The target is a metalloregulator ArsR/SmtB family transcription factor from Actinomycetes.

Target sequence: MDAPLHRRKAEFFKTLGHPARIRILELLSQRDHAVHELLEQIDIGPSNLSQQLAVLRRHALVVSRRHGNEVLYSLGMPEAARLLEVARSIVEHPDAAGVRLPEADADREHHRPGAPPDGRE

Starting binder sequence: PFEEEFIEQAPQFQAAIQDVLRRLAEAAEAEGDEEDDEEIADLEFELEDLIFGFAYYIRRYIRALQ

Folding the sequences together gives this model.
Amino acid sequence: MDAPLHRRKAEFFKTLGHPARIRILELLSQRDHAVHELLEQIDIGPSNLSQQLAVLRRHALVVSRRHGNEVLYSLGMPEAARLLEVARSIVEHPDAAGVRLPEADADREHHRPGAPPDGRE
Amino acid sequence: PFEEEFIEQAPQFQAAIQDVLRRLAEAAEAEGDEEDDEEIADLEFELEDLIFGFAYYIRRYIRALQ
């Protein structure tokens, strides 16, 4: 709780910065899913899926509950659905289609040293 | 089709569950601080996901035999 807000935001975005985790959140933004439904819609194995769900649950982005003979997952924060919607708008923006990345990011590469060798996740 | 799906899925679930159980045993032996408690909780959720996920495919397979 003592970390500056911009660093906490950066860690939050690093948590979202995984394709499987984004796909899970997209599916749960539409409706609740049982584990088998996620496995059928995401081409990853059960070990990988369970690990990604654990990461998302630790950050309160998803919640689970037992429902009959299944575990059901739900989106834990409605704000995540809005964030994903905005992200889609940015990625699909007509000005970005077929063009290079924003110049502010490209012209000062030493502001962004190479990606950390993230052995943690 | 369900029989082939189960044959493909079952070994993956078995390996995943065995891996989680091994990691739980290692975390429990460490007798750790709060960091180990969080790891154990995460592993218990992983195990729950895998057991209930596998049970779905087992039930589906059994129904296909009937």

All structures and binding outcomes described here are computed predictions, with no affinity measurements behind them.

## Candidate 1: Ala16Ser, Phe45Tyr

With Ala16Ser in the binder's first helix and Phe45Tyr in its second, predicted binding is reduced. Ser16 still rests against target Ser47, and Tyr45 against target Arg57. Each replacement adds a hydroxyl without gaining a hydrogen bond to the target, so a cost of shielding polar groups from water is plausible. The starting binder remains the working design.

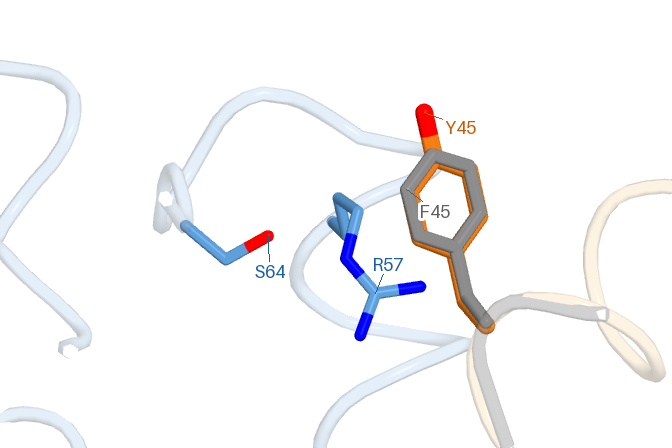
Phe45Tyr beside target Arg57 and Ser64, with the old side chain gray, the new one orange and target residues blue, as in all close-ups. Dashes in these pictures mark polar contacts in a single prediction; a bond that most other predictions lack is treated as absent in the text.

## Candidate 2: Tyr56Thr, Arg59Leu

Tyr56Thr and Arg59Leu, both in the second helix, are together predicted to be highly damaging. In the working design, Tyr56 lies against target His36 and Arg59 against the target's loop residue Asn69. The pair removes an aromatic ring and a positive charge, but the candidate cannot be placed reliably on the target, so the cause is uncertain.

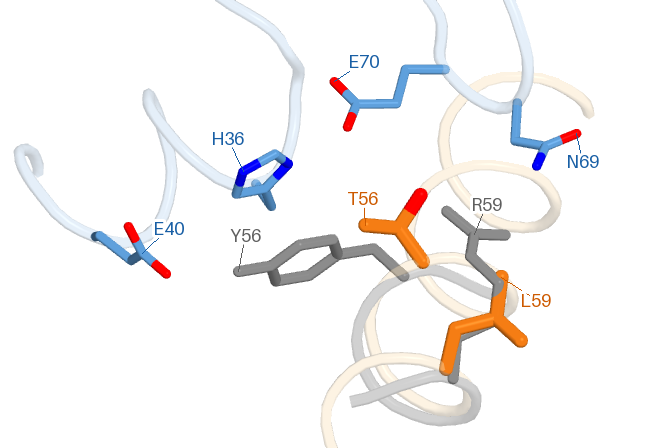
Tyr56Thr and Arg59Leu, overlaid on the earlier pose, near target His36, Glu40 and Asn69.

## Candidate 3: Asp49Phe, Tyr56Thr

Combining Asp49Phe with Tyr56Thr leaves predicted binding essentially unchanged, and the working design stays. Binder Asp49 forms a salt bridge with target Arg57 and a hydrogen bond with target Tyr73. Phe49 exchanges these for packing against target Val35, Leu39, Leu49, Ser50, Leu53 and Tyr73, a largely hydrophobic patch, while binder Asp42 takes up a salt bridge with Arg57. Thr56 still reaches target His36. The two replacements may each matter little, or may offset one another.

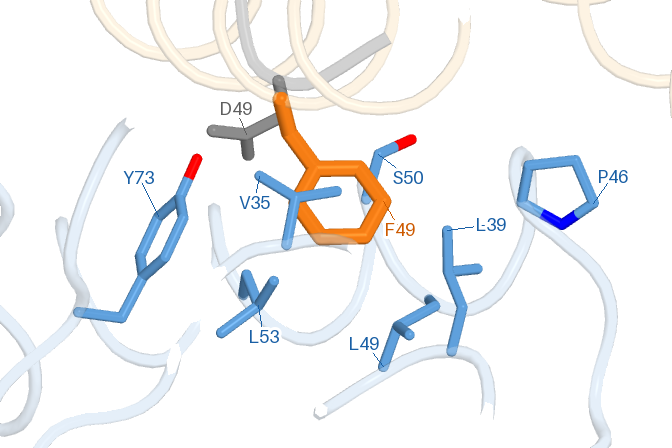
Asp49Phe among target Val35, Leu39, Leu49, Leu53 and Tyr73.

## Candidate 4: Ala16Asn, Arg23Met

The first-helix pair Ala16Asn and Arg23Met underperforms severely in silico. Beforehand, binder Ala16 sits against target Ser47, whereas Arg23 only grazes target Gln51. The closer contact makes crowding by asparagine a reasonable suspect, although no dependable pose is available to test the idea.

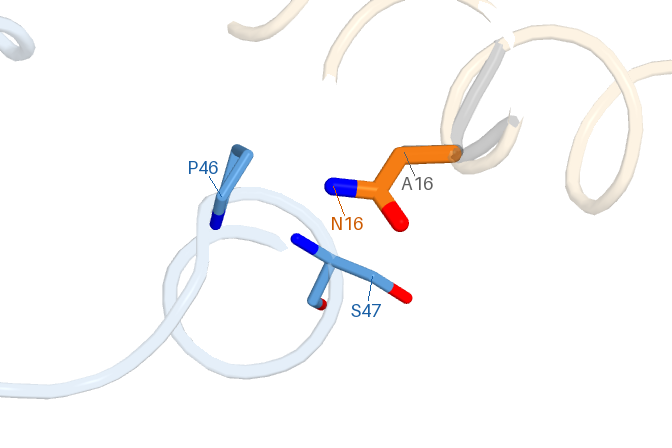
Ala16Asn, overlaid on the earlier pose, beside target Pro46 and Ser47.

## Candidate 5: Pro11Gly, Glu46Met

With Pro11Gly and Glu46Met, predicted binding is improved, and this candidate becomes the working design. Binder Met46 covers the same target residues as the glutamate did: Ser50, Gln51 and Ala54. Position 11 has no persistent target contact in either form, and binder Tyr57 loses its contact with target His36. The contacts do not explain the gain, and an indirect effect of removing proline from the first helix cannot be separated from the effect of methionine.

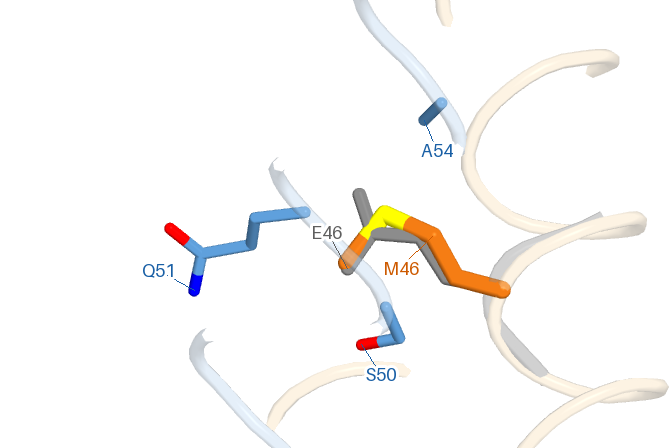
Glu46Met against target Ser50, Gln51 and Ala54.

## Candidate 6: Gln12Val, Leu50Thr, Tyr56Leu

Gln12Val, Leu50Thr and Tyr56Leu are jointly predicted to be strongly deleterious. Binder Gln12 and Leu50 normally meet target Pro46 from different helices, with Leu50 also touching target Ser50, and Tyr56 lies on target His36. The model yields no trustworthy complex. Shorter, β-branched valine and threonine may cover the proline poorly, and both are weaker helix formers than the residues they replace.

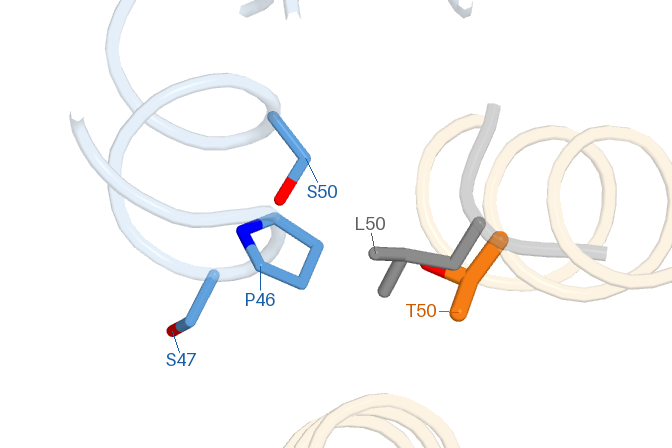
Leu50Thr, overlaid on the earlier pose, near target Pro46, Ser47 and Ser50.

## Candidate 7: Glu38Asp, Leu50Met, Arg59Asn

Predicted binding is sharply reduced by Glu38Asp, Leu50Met and Arg59Asn, all in the second helix. In the working design, Glu38 and Arg59 merely brush target Arg58 and Asn69, respectively, leaving Leu50 as the only firm contact among the three. Methionine preserves hydrophobicity, so leucine's shape may matter against target Pro46 and Ser50. The candidate's pose is too uncertain to confirm this.

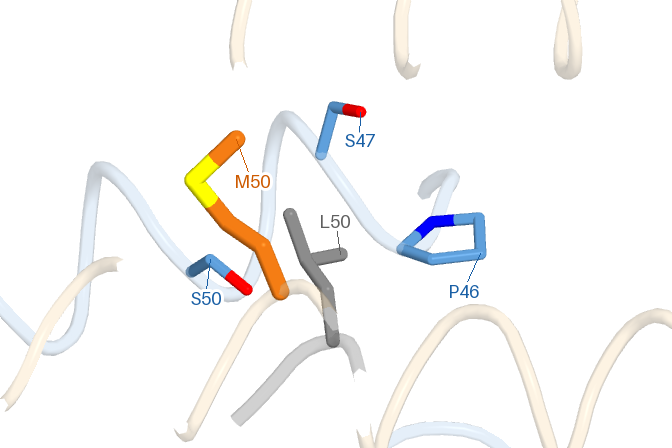
Leu50Met near target Pro46, Ser47 and Ser50.

## Candidate 8: Phe52Leu, Arg59Lys

The pairing of Phe52Leu with Arg59Lys is predicted to be harmful. Binder Phe52 lies across target Arg66, Asn69, Glu70 and Val71, where two strands and their connecting loop meet the second helix. Leu52 retains these neighbors, and Lys59 remains marginal at target Asn69. A flat ring may cover this surface better than leucine, but the unchanged contacts leave the cause open.

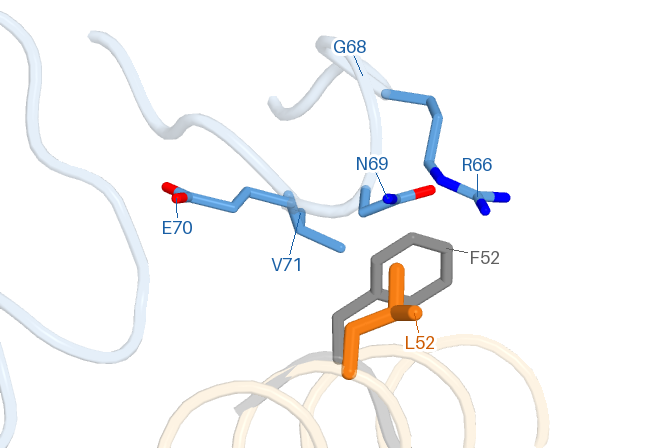
Phe52Leu against target Arg66, Asn69, Glu70 and Val71.

## Candidate 9: Gln12Tyr, Phe13Leu, Tyr56Phe

A candidate carrying Gln12Tyr, Phe13Leu and Tyr56Phe underperforms by a wide margin in silico. Tyr12 keeps target Pro46, Leu13 keeps target Leu39 and Pro46, and Phe56 keeps target His36. Binder Tyr57 even gains a hydrogen bond to target Glu40. Nothing in these contacts accounts for the drop, so retaining the same neighbors evidently does not guarantee an equally good fit.

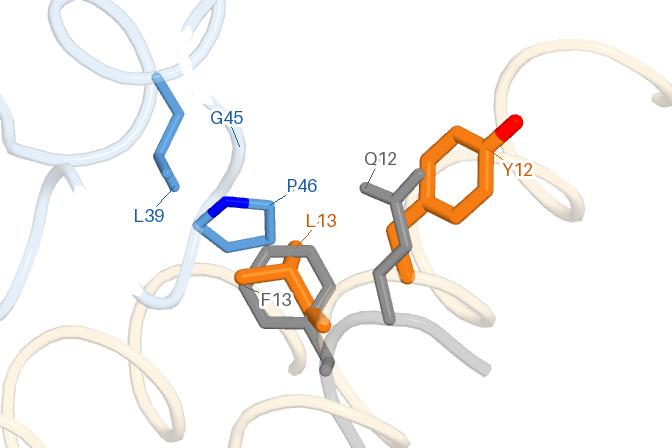
Phe13Leu and Gln12Tyr near target Leu39, Gly45 and Pro46.

## Candidate 10: Phe13Trp, Asp42Trp, Phe52Tyr

Introducing Phe13Trp, Asp42Trp and Phe52Tyr is predicted to be very damaging. All three enlarge side chains already in contact: Phe13 at target Leu39 and Pro46, Asp42 at target Ala54 and Arg58, and Phe52 at the target's strands and loop. Tryptophan also cannot preserve the salt bridge from Asp42 to Arg58. Crowding and lost charge pairing are both possible, as no credible pose emerges.

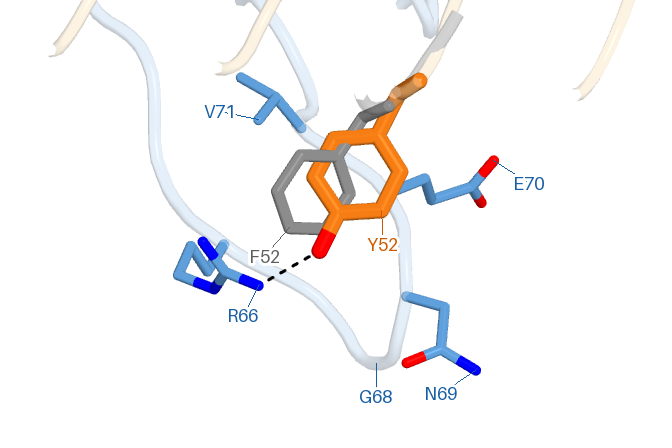
Phe52Tyr near target Arg66, Asn69, Glu70 and Val71.

## Candidate 11: Ala16Leu, Phe52Gln

Ala16Leu with Phe52Gln is predicted to be deleterious. Leu16 reaches target Gln51 as well as Ser47, and Gln52 trades much of the ring's packing for hydrogen bonds to the backbone of target Asn69 and Val71. The binder shifts, with Gln12 and Phe13 losing target Pro46 and Phe13 also losing target Leu39. New polar contacts, including a salt bridge from binder Asp42 to target Arg57, apparently fail to compensate for the lost packing.

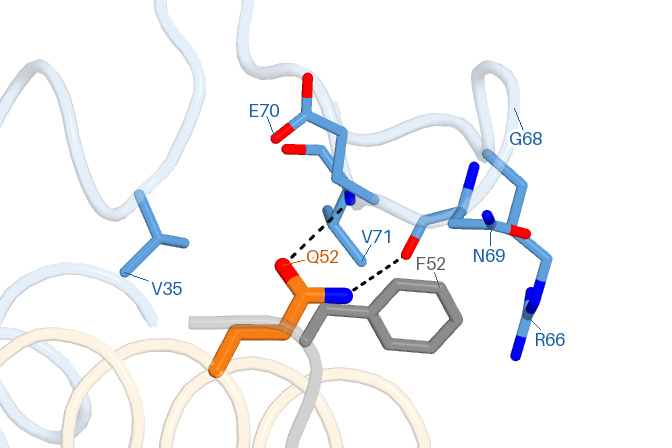
Phe52Gln near target Arg66, Asn69, Glu70 and Val71.

## Candidate 12: Gln12Glu, Ala41Glu, Asp49Val

Gln12Glu, Ala41Glu and Asp49Val are together predicted to be beneficial, and all three enter the working design. Val49 gives up aspartate's hydrogen bond to target Tyr73 but keeps packing on that residue and target Val35, adding target Ser50 and Leu53. Glu12 stays on target Pro46, and Glu41 only skims target Arg57. Elsewhere, binder Phe45 gains target Leu53 and Ala54, binder Glu38 gains a backbone hydrogen bond with target Arg58, and binder Arg60 loses its salt bridge to target Glu40.

A compact nonpolar residue plausibly suits this hydrophobic patch better than a carboxylate, although the added glutamates may also contribute.

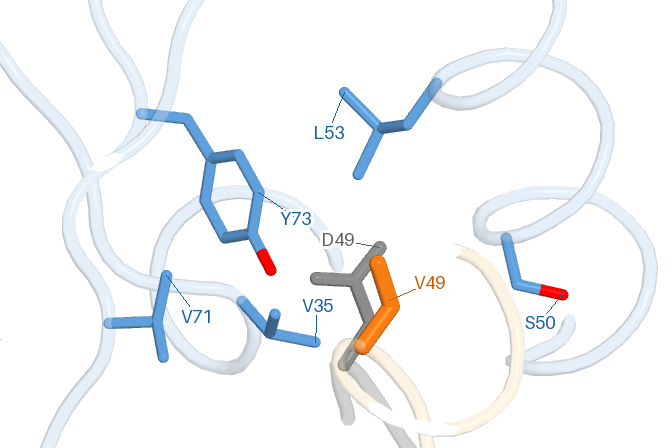
Asp49Val among target Val35, Ser50, Leu53, Val71 and Tyr73.

## Candidate 13: Phe13His, Met46Gln

Phe13His and Met46Gln are predicted to be tolerated, with no gain to warrant adopting them. His13 keeps target Pro46 while losing target Leu39, suggesting that the latter contact is dispensable here. Binder Gln46 spans target Ser50, Gln51 and Ala54 just as methionine does, so this fairly polar surface seems not to require a hydrophobic partner.

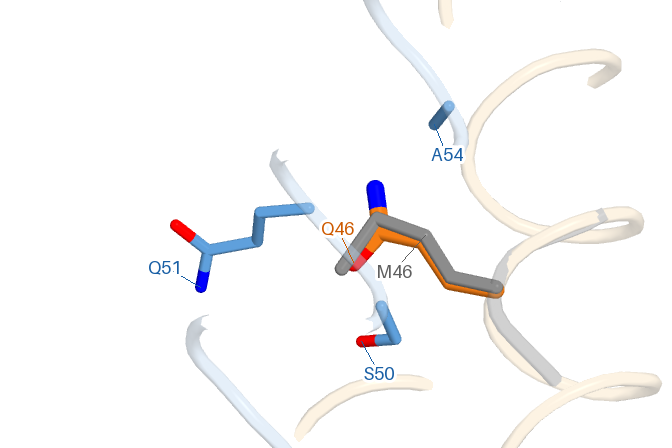
Met46Gln against target Ser50, Gln51 and Ala54, with the old binder overlaid on the new pose.

## Candidate 14: Phe45Ala, Glu48Asn, Leu50Phe

With Phe45Ala, Glu48Asn and Leu50Phe, predicted binding is greatly reduced. Alanine removes a ring that contacts target Leu53, Ala54, Arg57 and Tyr73. Asparagine shortens the side chain resting on target Val71, and phenylalanine adds bulk beside target Pro46 and Ser50. Any of these could disturb the second helix's fit, and the binder's placement is too doubtful to distinguish them.

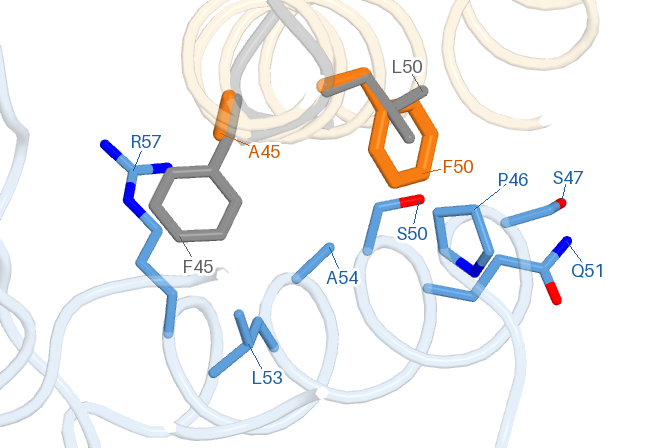
Phe45Ala and Leu50Phe, overlaid on the earlier pose, near target Pro46, Ser50, Leu53, Ala54 and Arg57.

## Candidate 15: Phe13His, Glu38Gln

The combination of Phe13His and Glu38Gln is predicted to be neutral and is not carried forward. His13 again retains only target Pro46. Gln38 still lies against target Arg58 but loses the salt bridge and backbone hydrogen bond, while binder Glu41 forms a salt bridge with target Arg57. The acidic residues facing these arginines may partly substitute for one another.

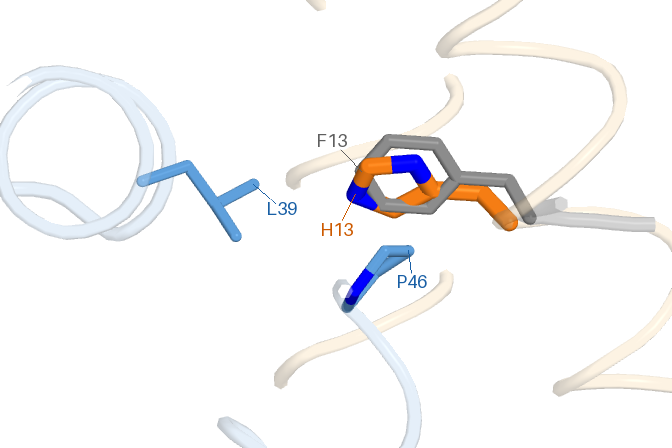
Phe13His beside target Leu39 and Pro46.

## Candidate 16: Phe45Trp, Glu48Tyr, Val49Met

The set Phe45Trp, Glu48Tyr and Val49Met underperforms the working design in silico. Trp45 keeps target Arg57 but loses Leu53, Ala54 and Tyr73, while Tyr48 stays on target Val71. Met49 extends to target Leu39 and Leu49 and leaves Tyr73. Binder Glu38 loses its polar links to target Arg58, although new ones form with target Arg57 and Glu40. Three larger side chains together may keep the helix from seating as well.

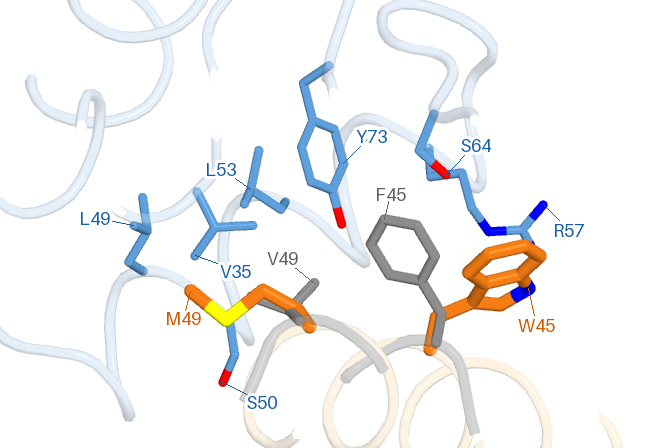
Val49Met and Phe45Trp near target Val35, Leu53, Arg57 and Tyr73.

## Candidate 17: Glu38Leu, Leu50Phe, Tyr56Glu

Glu38Leu, Leu50Phe and Tyr56Glu are predicted to be severely harmful as a group. They remove the charge paired with target Arg58, enlarge the residue against target Pro46 and Ser50, and replace the ring on target His36. As with every replacement of binder Leu50, no reliable pose results. Because positions 38 and 56 have each changed in neutral candidates, Leu50 is the leading suspect, though it is never tested alone.

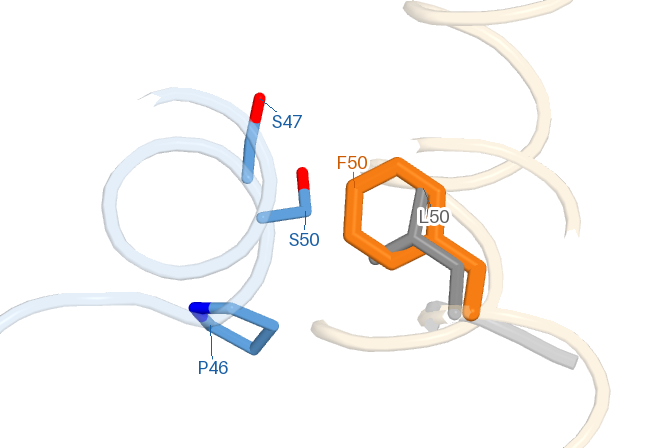
Leu50Phe near target Pro46, Ser47 and Ser50.

## Candidate 18: Ala16Glu, Glu48Asp

Under Ala16Glu and Glu48Asp, predicted binding is markedly reduced. Glu16 gains a hydrogen bond to target Ser47, but binder Phe13 loses target Leu39. The shorter Asp48 no longer rests on target Val71 and only grazes Tyr73. Lost reach at position 48 and added bulk at position 16 may both outweigh the new bond.

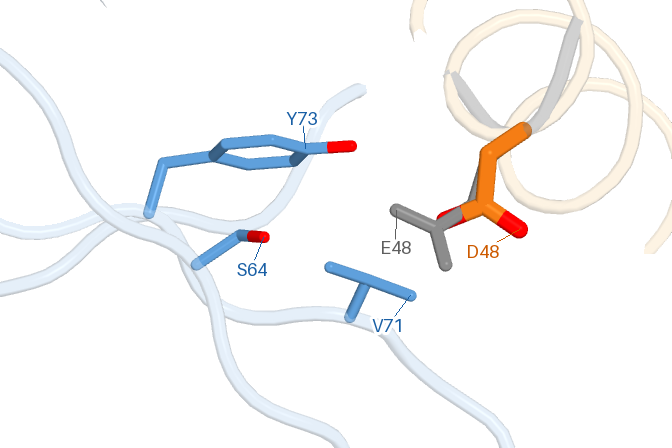
Glu48Asp near target Ser64, Val71 and Tyr73.

## Candidate 19: Met46Glu, Arg60Lys

Met46Glu with Arg60Lys is predicted to be harmless but offers no advantage, so the working design is retained. Binder Glu46 keeps target Ser50, Gln51 and Ala54 and adds a hydrogen bond to Ser50. Lys60 loses arginine's faint contact with target Glu40, and binder Glu38 loses its salt bridge to target Arg58. Restoring glutamate at no net cost cautions against crediting methionine alone for candidate 5.

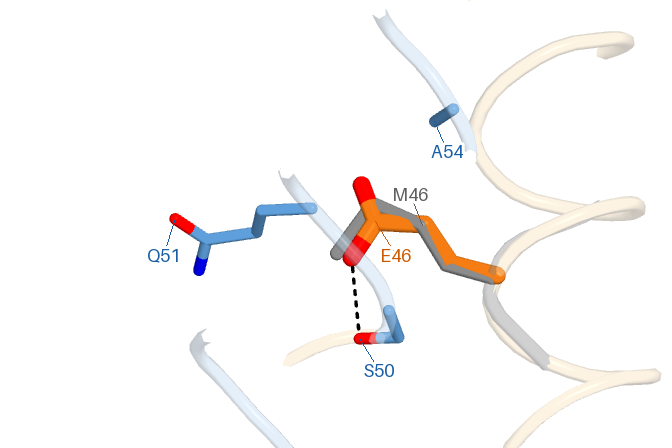
Met46Glu against target Ser50, Gln51 and Ala54.

## The resulting design and the target's preferences

Candidate 12 is the best design overall, carrying Pro11Gly, Gln12Glu, Ala41Glu, Glu46Met and Asp49Val. Its predicted binding is greatly improved over the starting binder, and its interface is modelled with confidence.

Final binder sequence: PFEEEFIEQAGEFQAAIQDVLRRLAEAAEAEGDEEDDEEIEDLEFMLEVLIFGFAYYIRRYIRALQ

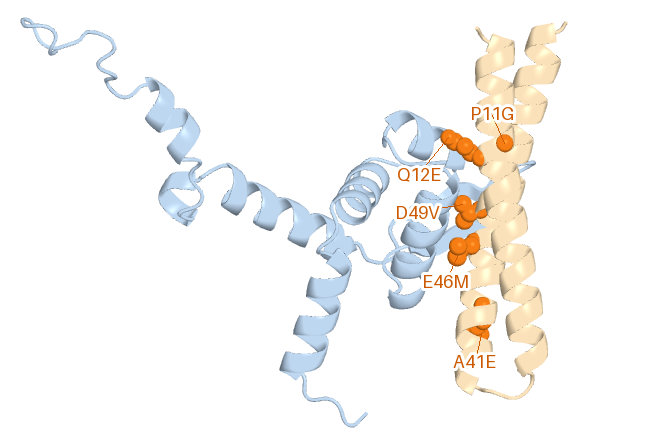
The final complex, with the target pale blue, the binder pale orange and side chains that differ from the start as orange spheres.

Because every candidate combines replacements, the preferences at single positions are inferences. The predictions favor a nonpolar core on the binder's second helix. It comprises Phe45 against target Leu53, Ala54 and Arg57, a compact Val49 against target Val35, Leu53 and Tyr73, Leu50 against target Pro46 and Ser50, and Phe52 across the target's strands and loop. Around this core, they favor a small Ala16 facing target Ser47, a ring such as phenylalanine or histidine at position 13 on target Pro46, and Glu48 reaching target Val71.

Binder position 46 accepts methionine, glutamine or glutamate. Acidic residues at positions 38, 41 and 42 suit target Arg57 and Arg58, although individual salt bridges appear exchangeable.

The predictions argue against enlarging Ala16, shortening Glu48, replacing Phe45, Leu50 or Phe52, and trading established packing for an extra hydrogen bond.